# Redesigning a minibinder against a C-type lysozyme inhibitor domain

The target is a C-type lysozyme inhibitor domain-containing protein from Paracoccaceae.

Target sequence: MRYLLLSLLLATPALAESQRDGFTCAVLRSCDLQGTCTEGGEGFDLAFLGGGLEVAMNGDHLSPVYDGVLQTAAWESAGRIYQLRFTGDGAGLLTASPVEGSADEAALMTIHCSPE

Starting binder: QPRAGFSPEQREELERLVRELAAGFSPKKRERFERFARELLEQFPLMLTFEEFKEALRRRAARIAEEGEDQ

Modelled complex:
Amino acid sequence: MRYLLLSLLLATPALAESQRDGFTCAVLRSCDLQGTCTEGGEGFDLAFLGGGLEVAMNGDHLSPVYDGVLQTAAWESAGRIYQLRFTGDGAGLLTASPVEGSADEAALMTIHCSPE
Amino acid sequence: QPRAGFSPEQREELERLVRELAAGFSPKKRERFERFARELLEQFPLMLTFEEFKEALRRRAARIAEEGEDQ
Repeated sequence: MRYLLLSLLLATPALAESQRDGFTCAVLRSCDLQGTCTEGGEGFDLAFLGGGLEVAMNGDHLSPVYDGVLQTAAWESAGRIYQLRFTGDGAGLLTASPVEGSADEAALMTIHCSPE
Repeated sequence: QPRAGFSPEQREELERLVRELAAGFSPKKRERFERFARELLEQFPLMLTFEEFKEALRRRAARIAEEGEDQ
């Protein structure tokens, strides 16, 4: 009766985990829209896994929306939307704004990422 | 403005470094290392400084070299 089977394609998950590489991203400066700036801040981690980017922030592990042409990533964590743009030489711009609320609650940060 | 990342001279230097770091790898280890380098450069050309990119390559090569003699 049923003599057709789907092709077996077996993944090797152990190999995917062995290719994980981590990067630490430090916040160098954080400014709000009222012109108040602070040095430093909470950082986050990025990981390269199997050709994809992962974000570790606030104890979460997230798969961002990533566009390699624009060098941008976007994700949600702890009630905020983050947008990261890599600008070159390990530098980046990170914005954070509430999922809902006033743009006056937004922050703009400069970051630097480096190998772990 | 998105940029292409490293200059042609820098990219040539990275290619030389990849070959040097992969010297002595089995064909399987070499393919894995070369794939890592290619994917990192193609997907994230702006994430690291040139020197940090070289350091990431060196760290990955060291990890691959420390894997056992499985072929």

Every structure here is a prediction, and every binding outcome is computed from those structures rather than measured.

## R60E

The starting design is our first reference, the design to beat. In its third helix, Arg60 rests against the target's Asp21 and forms a salt bridge with it. What happens when R60E reverses the charge?

Result: The modelled interface deteriorates sharply, and the binder can no longer be placed with confidence. Glutamate probably turns an attraction to Asp21 into a repulsion. Arg60 stays.

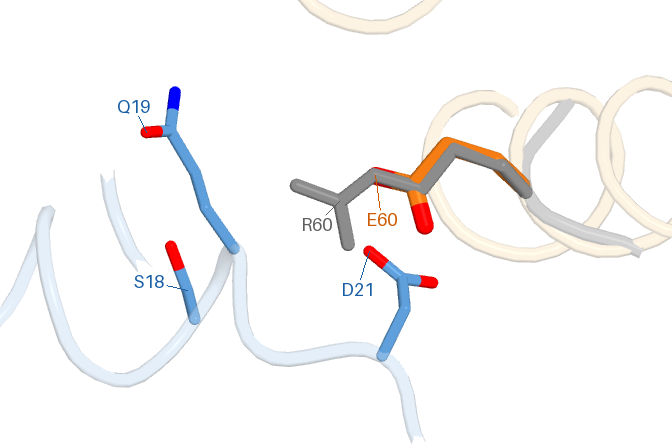
R60E laid onto the earlier design's pose near target Ser18, Gln19 and Asp21, with the old side chain gray, the new one orange and target residues blue. Each close-up shows one of several predicted models, with close polar atoms joined by dashes; the text follows the consensus of the predictions, so the two can differ.

## F36L

Phe36, in the binder's second helix, lies against target Asp21 and Phe48. What follows when F36L replaces its ring with a branched hydrophobic side chain?

Result: This variant is expected to be a much weaker binder, with no reliable docking arrangement. Hydrophobicity alone seems insufficient, and the ring's reach and flat face may be what suits Phe48. The swap is dropped.

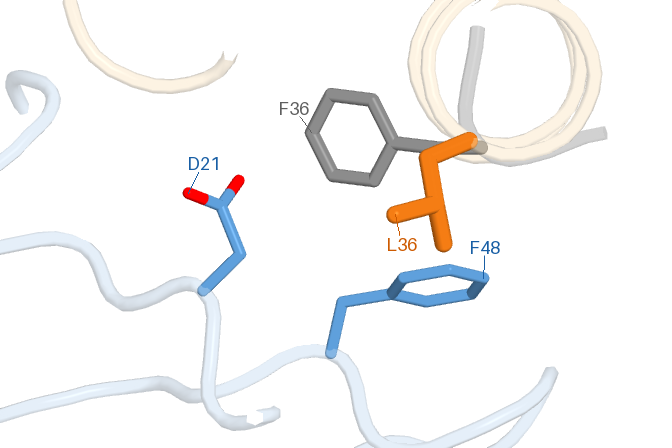
F36L beside target Asp21 and Phe48.

## F36M, E39Q, L46Y and R60V

Binder Phe36 and Glu39 both touch target Phe48, and binder Arg60 pairs with Asp21. The binder's loop residue Leu46 nestles against target Gln71, Phe86, Thr87 and Gly88. How does a variant with F36M, E39Q, L46Y and R60V fare?

Result: The modelled interface deteriorates severely, leaving no trustworthy pose. Losing both the Phe36 ring and the Arg60 salt bridge is a plausible cause, but the four effects cannot be separated. None of the swaps is kept.

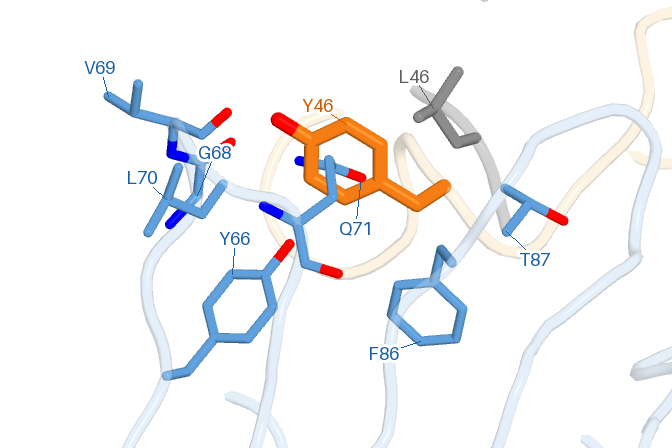
L46Y laid onto the earlier design's pose, among target residues including Tyr66, Gln71, Phe86 and Thr87.

## F25L, Q43N, F44Y and P45S

Where the binder's second helix ends, Gln43 makes backbone hydrogen bonds to target Tyr66 and Gln71. Binder Phe44 covers target Phe48, Leu53 and Tyr66, binder Pro45 touches Gln71, and binder Phe25 has no regular target partner. What do F25L, Q43N, F44Y and P45S do together?

Result: The modelled interface improves, and this variant becomes the reference. Asn43 keeps the bond to Tyr66 and touches target Gly68, Tyr44 covers the same patch, and Leu25 stays out of steady contact. Ser45 hydrogen-bonds to Gln71 through both backbone and side chain. Binder Leu46 and Arg63 gain hydrogen bonds to target Gln71 and Gln19 respectively, while binder Glu52 loses one to target His112.

Serine offers a hydroxyl and a backbone NH that proline lacks, so better bonding around Gln71 may contribute, though the credit belongs to the whole set.

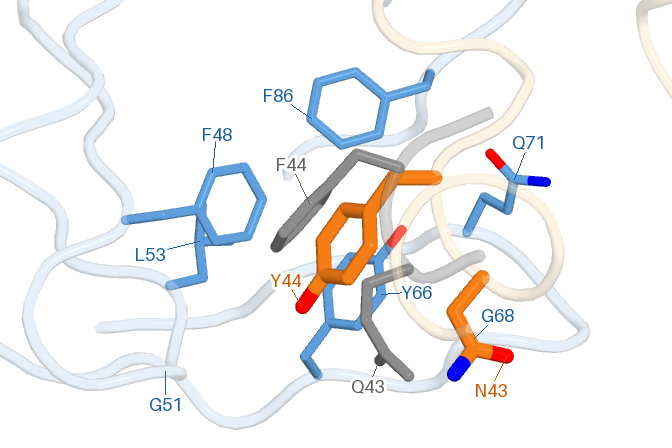
F44Y and Q43N near target residues including Phe48, Leu53, Tyr66, Gly68 and Gln71.

## R60F

Binder Arg60 still offers target Asp21 both packing and a positive charge. What if R60F puts a large, uncharged ring there?

Result: A weaker binder is expected. Phe60 finds no lasting contact, and binder Arg63 loses its hydrogen bond to the backbone of target Gln19. Bulk apparently cannot substitute for charge beside an aspartate, so the reference stands.

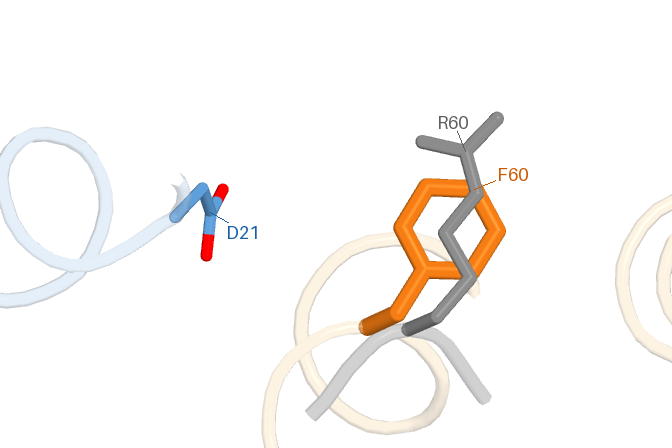
R60F next to target Asp21.

## A56L

Ala56, in the binder's third helix, touches target Phe23 with its lone methyl group. How does the interface respond to the larger side chain of A56L?

Result: The variant is expected to be a stronger binder and takes over as the reference. Leu56 reaches target Asp21 as well as Phe23. Binder Met47 gains packing against the target's Leu46 and a backbone hydrogen bond with target Gly90. Leucine probably fills spare room, outweighing the contacts lost between binder Glu52 and target Ser114, and between binder Arg63 and target Gln19.

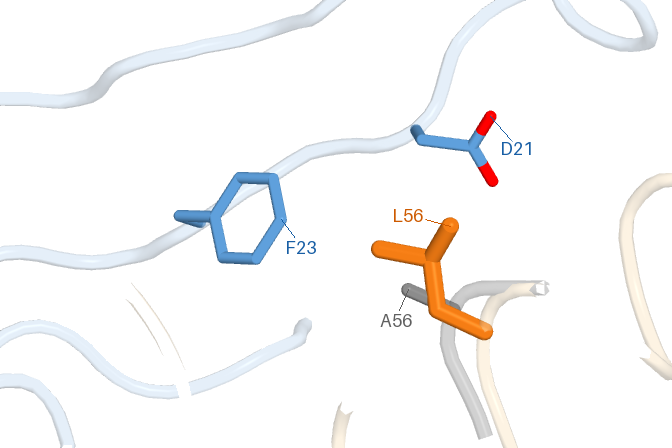
A56L beside target Asp21 and Phe23.

## Y44V, L46S, L48V and T49S

Consider the loop between the binder's second and third helices. Its Tyr44 covers the patch around target Phe48, and its Leu46 packs around target Phe86 while bonding to the backbone of Gly88 and Asp89. Its Leu48 touches target Phe23 and Pro115, and its Thr49 meets Asp89. What comes of Y44V, L46S, L48V and T49S?

Result: There is a large deterioration in the modelled interface, and no dependable pose emerges. Every swap shrinks a contacting side chain, so the loop probably loses too much packing, although no single swap can be blamed. All are discarded.

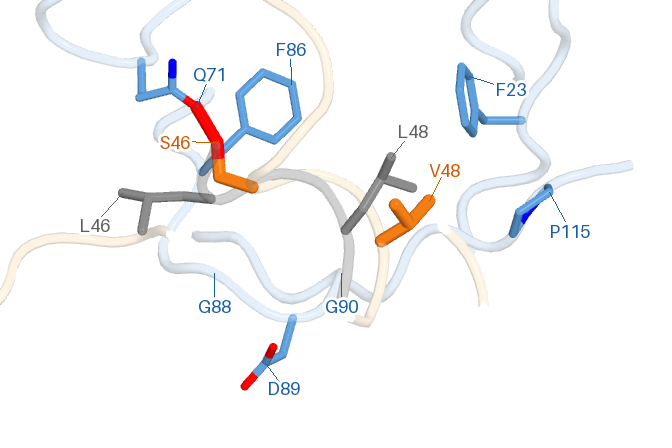
L46S and L48V with target residues including Phe23, Gln71, Phe86 and Pro115.

## R3E, R32I, S45F and E52K

Binder Arg3 only grazes target Gln71, whereas binder Ser45 hydrogen-bonds to it. Binder Glu52 leans on target Pro115, and binder Arg32 has no consistent target contact. Where do R3E, R32I, S45F and E52K take the design?

Result: This is expected to be a far weaker binder, and its position on the target is uncertain. Removing the serine hydroxyl may matter, as may the charge changes, but this variant cannot distinguish them. The reference is unchanged.

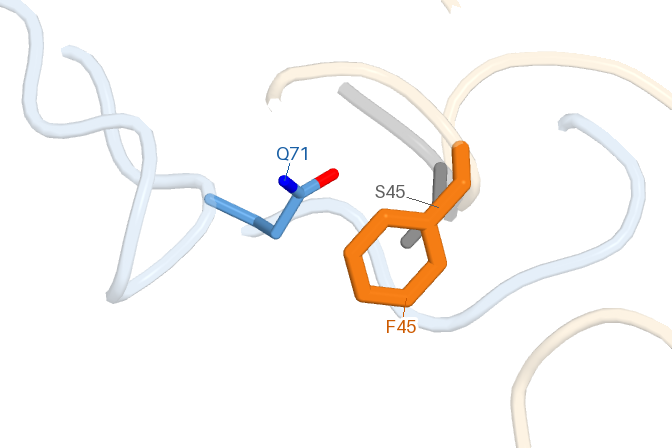
S45F beside target Gln71.

## R60Q

Binder Arg60 retains its salt bridge to target Asp21. What does R60Q do, with a side chain that is neutral but can donate hydrogen bonds?

Result: The modelled interface deteriorates. Gln60 only brushes Asp21, binder Phe36 loses contact with target Phe48, and binder Met47 parts from the target's Leu46. Together with the glutamate and phenylalanine variants, this suggests a need for a long, positively charged side chain. Arginine is retained.

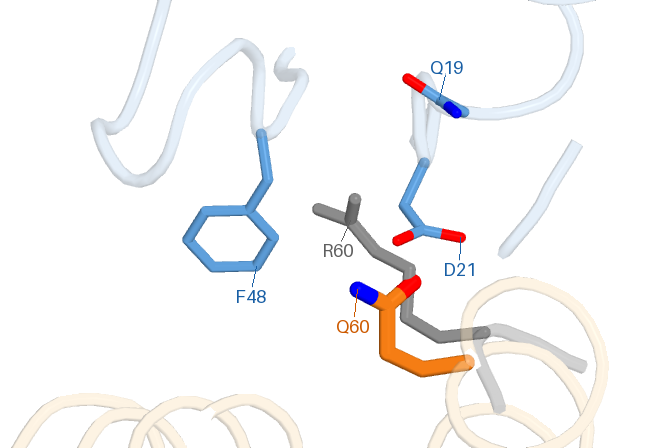
R60Q with target Gln19, Asp21 and Phe48.

## L40V

Leu40, in the binder's second helix, presses against target Phe48. What is the effect of L40V, which shortens the side chain but keeps it hydrophobic?

Result: The modelled interface improves, making this variant the reference. Val40 still touches Phe48, so the contacts do not explain the gain. Perhaps the smaller residue lets its neighbours settle more comfortably around the ring.

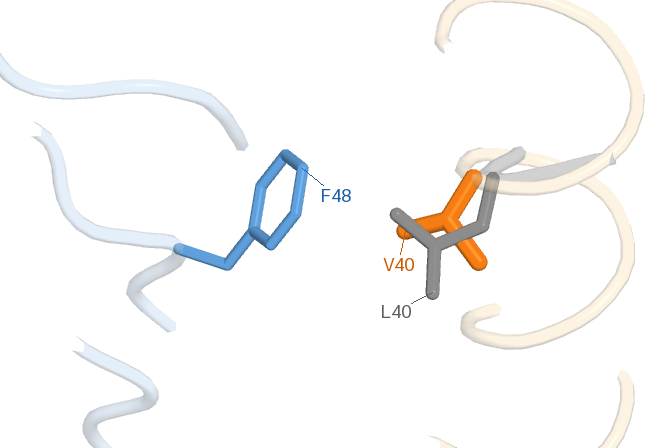
L40V against target Phe48.

## R32E, V40Y, L46I and L56V

Binder Arg32 now skims target Gln19, and binder Val40 meets Phe48. The binder's Leu46 sits among target Gln71, Phe86, Thr87 and Gly88, while its Leu56 spans target Asp21, Phe23 and Phe48. What should we expect from R32E, V40Y, L46I and L56V?

Result: A much weaker binder is expected, with no convincing placement on the target. Tyrosine could crowd Phe48, isoleucine could fit the loop's site poorly, and valine could leave a gap at position 56. None of these possibilities is isolated, and the set is dropped.

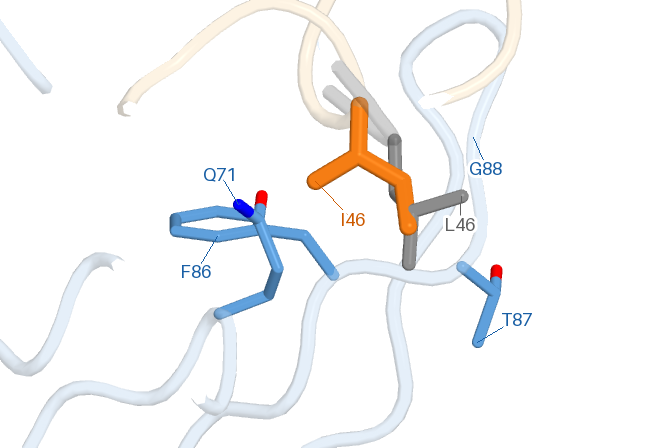
L46I among target Gln71, Phe86, Thr87 and Gly88.

## E55D

Glu55 lies in the binder's third helix and makes no persistent contact with the target. Does shortening it with E55D make a difference?

Result: The modelled interface is about as good as before. Asp55 also lacks a steady partner, which probably explains why. Binder Arg60 gains a hydrogen bond to target Gln19 without evident benefit, and the reference keeps Glu55.

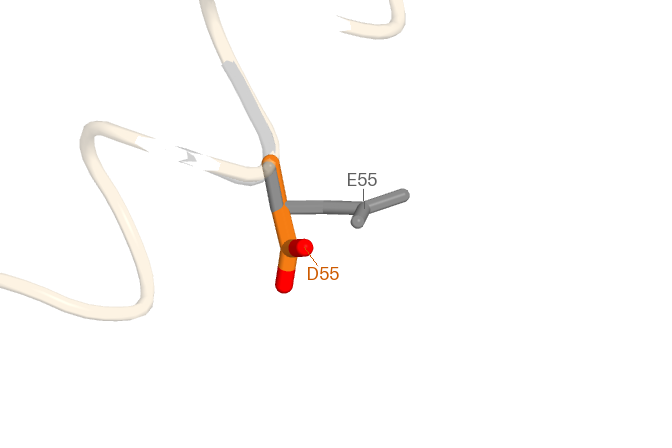
E55D, with no target residue close enough to be drawn.

## V18A

Val18 belongs to the binder's first helix and has no stable contact with the target. What happens when V18A trims it to a methyl group?

Result: Predicted binding is essentially unchanged, likely because Ala18 also sits away from the target. Binder Arg63 picks up contact with target Gln19, while binder Leu46 loses contact with target Thr87. The swap is not carried forward.

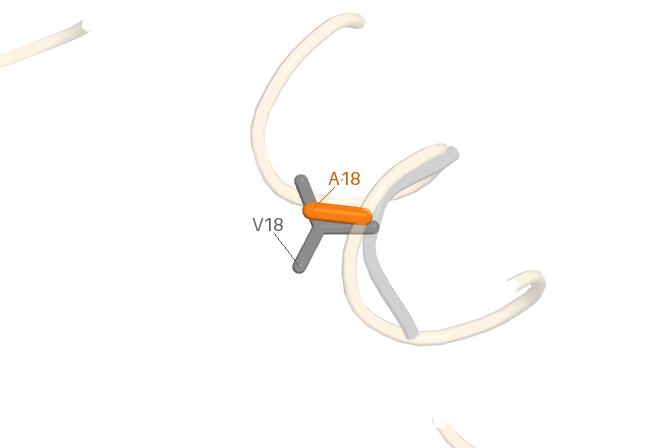
V18A, with no target residue near enough to show.

## Y44W

Binder Tyr44 lies across target Phe48, Leu53 and Tyr66. How does this patch receive the larger aromatic side chain of Y44W?

Result: The modelled interface deteriorates greatly. Yet Trp44 touches the same residues, and binder Leu46 even gains a backbone hydrogen bond with target Gly90, so the contacts do not account for the loss. Since phenylalanine and tyrosine are both accommodated, the double ring may fit the patch awkwardly. Tyr44 stays.

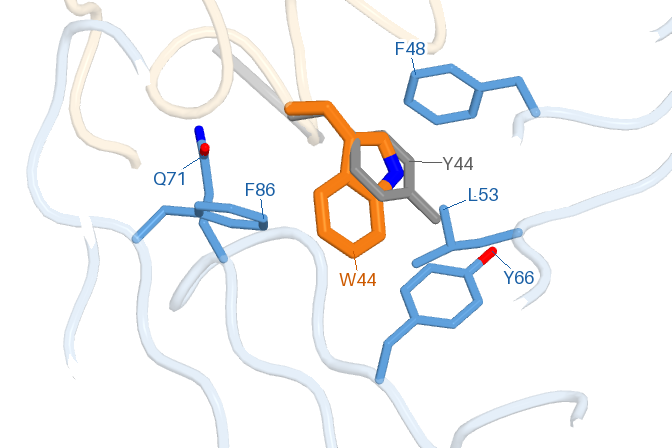
Y44W with target Phe48, Leu53, Tyr66, Gln71 and Phe86.

## A4P

Ala4, in the binder's opening loop, has no regular partner on the target. What does stiffening the backbone with A4P do?

Result: The variant is expected to bind about as well as the reference. Pro4 makes no steady contact either, though binder Arg63 loses a hydrogen bond to the backbone of target Ser18. This position probably contributes little, and Ala4 is kept.

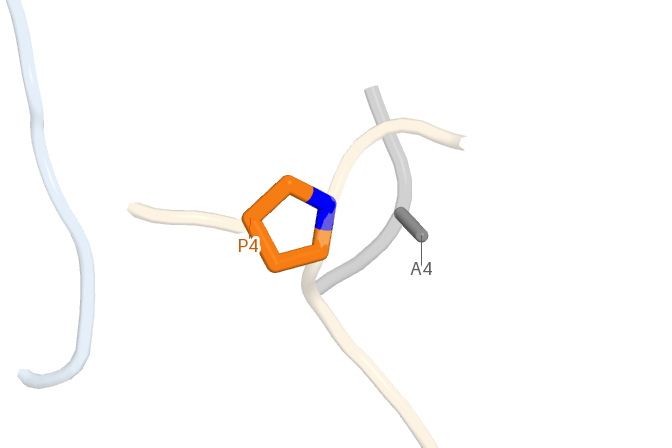
A4P, with no target residue within drawing range.

## R59A

Arg59, in the binder's third helix, touched target Pro115 and the backbone of Glu116 in the starting design, but has no steady target contact in the reference. What follows when R59A cuts it back?

Result: The variant is expected to be a weaker binder. Ala59 makes no lasting contact, and binder Arg63 loses its hydrogen bond to the backbone of target Arg20. Arg59 may act indirectly, by positioning its neighbours or adding positive charge near acidic target residues. The swap is set aside.

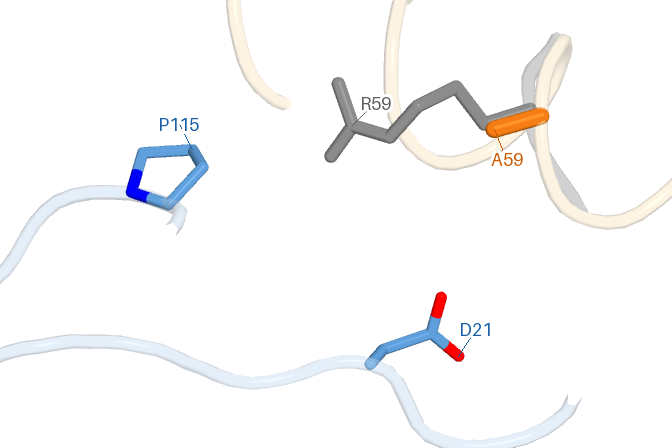
R59A with target Asp21 and Pro115.

## The resulting design

The best design overall is the reference established by L40V, carrying F25L, L40V, Q43N, F44Y, P45S and A56L. Its interface is confidently predicted, and it is expected to be a much stronger binder than the starting design.

Final binder: QPRAGFSPEQREELERLVRELAAGLSPKKRERFERFAREVLENYSLMLTFEEFKELLRRRAARIAEEGEDQ

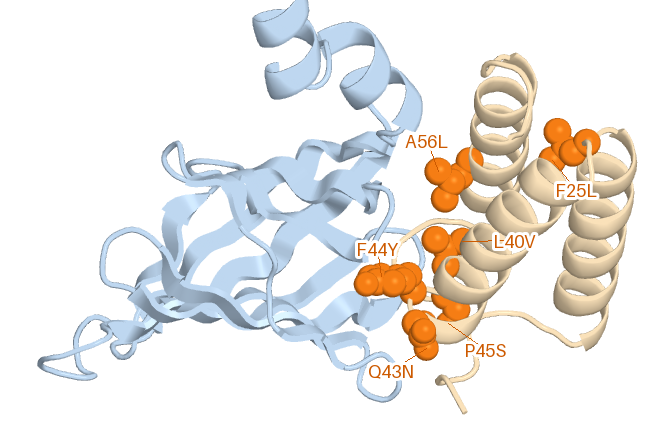
The whole final complex, with the target pale blue, the binder pale orange and the side chains that differ from the start as orange spheres.

## What does this target want from a binder?

Around target Phe23 and Phe48, the predictions favor carefully sized hydrophobic side chains: phenylalanine at binder position 36, compact valine at 40, a single aromatic ring such as tyrosine at 44, and leucine at 56.

In the binder's loop, they favor Ser45 as a small polar partner for target Gln71, followed by hydrophobic Leu46, Met47 and Leu48, with backbone hydrogen bonds to target Gly88 through Gly90. Support here comes from contacts and combined swaps, so individual preferences are less certain.

At target Asp21, they favor positive charge, supplied by binder Arg60 and Arg63, with binder Arg59 apparently helping indirectly.

The predictions argue against an acidic or neutral residue at binder position 60, leucine at 36, tryptophan at 44, alanine at 59, and shrinking several of the loop's contacting side chains at once.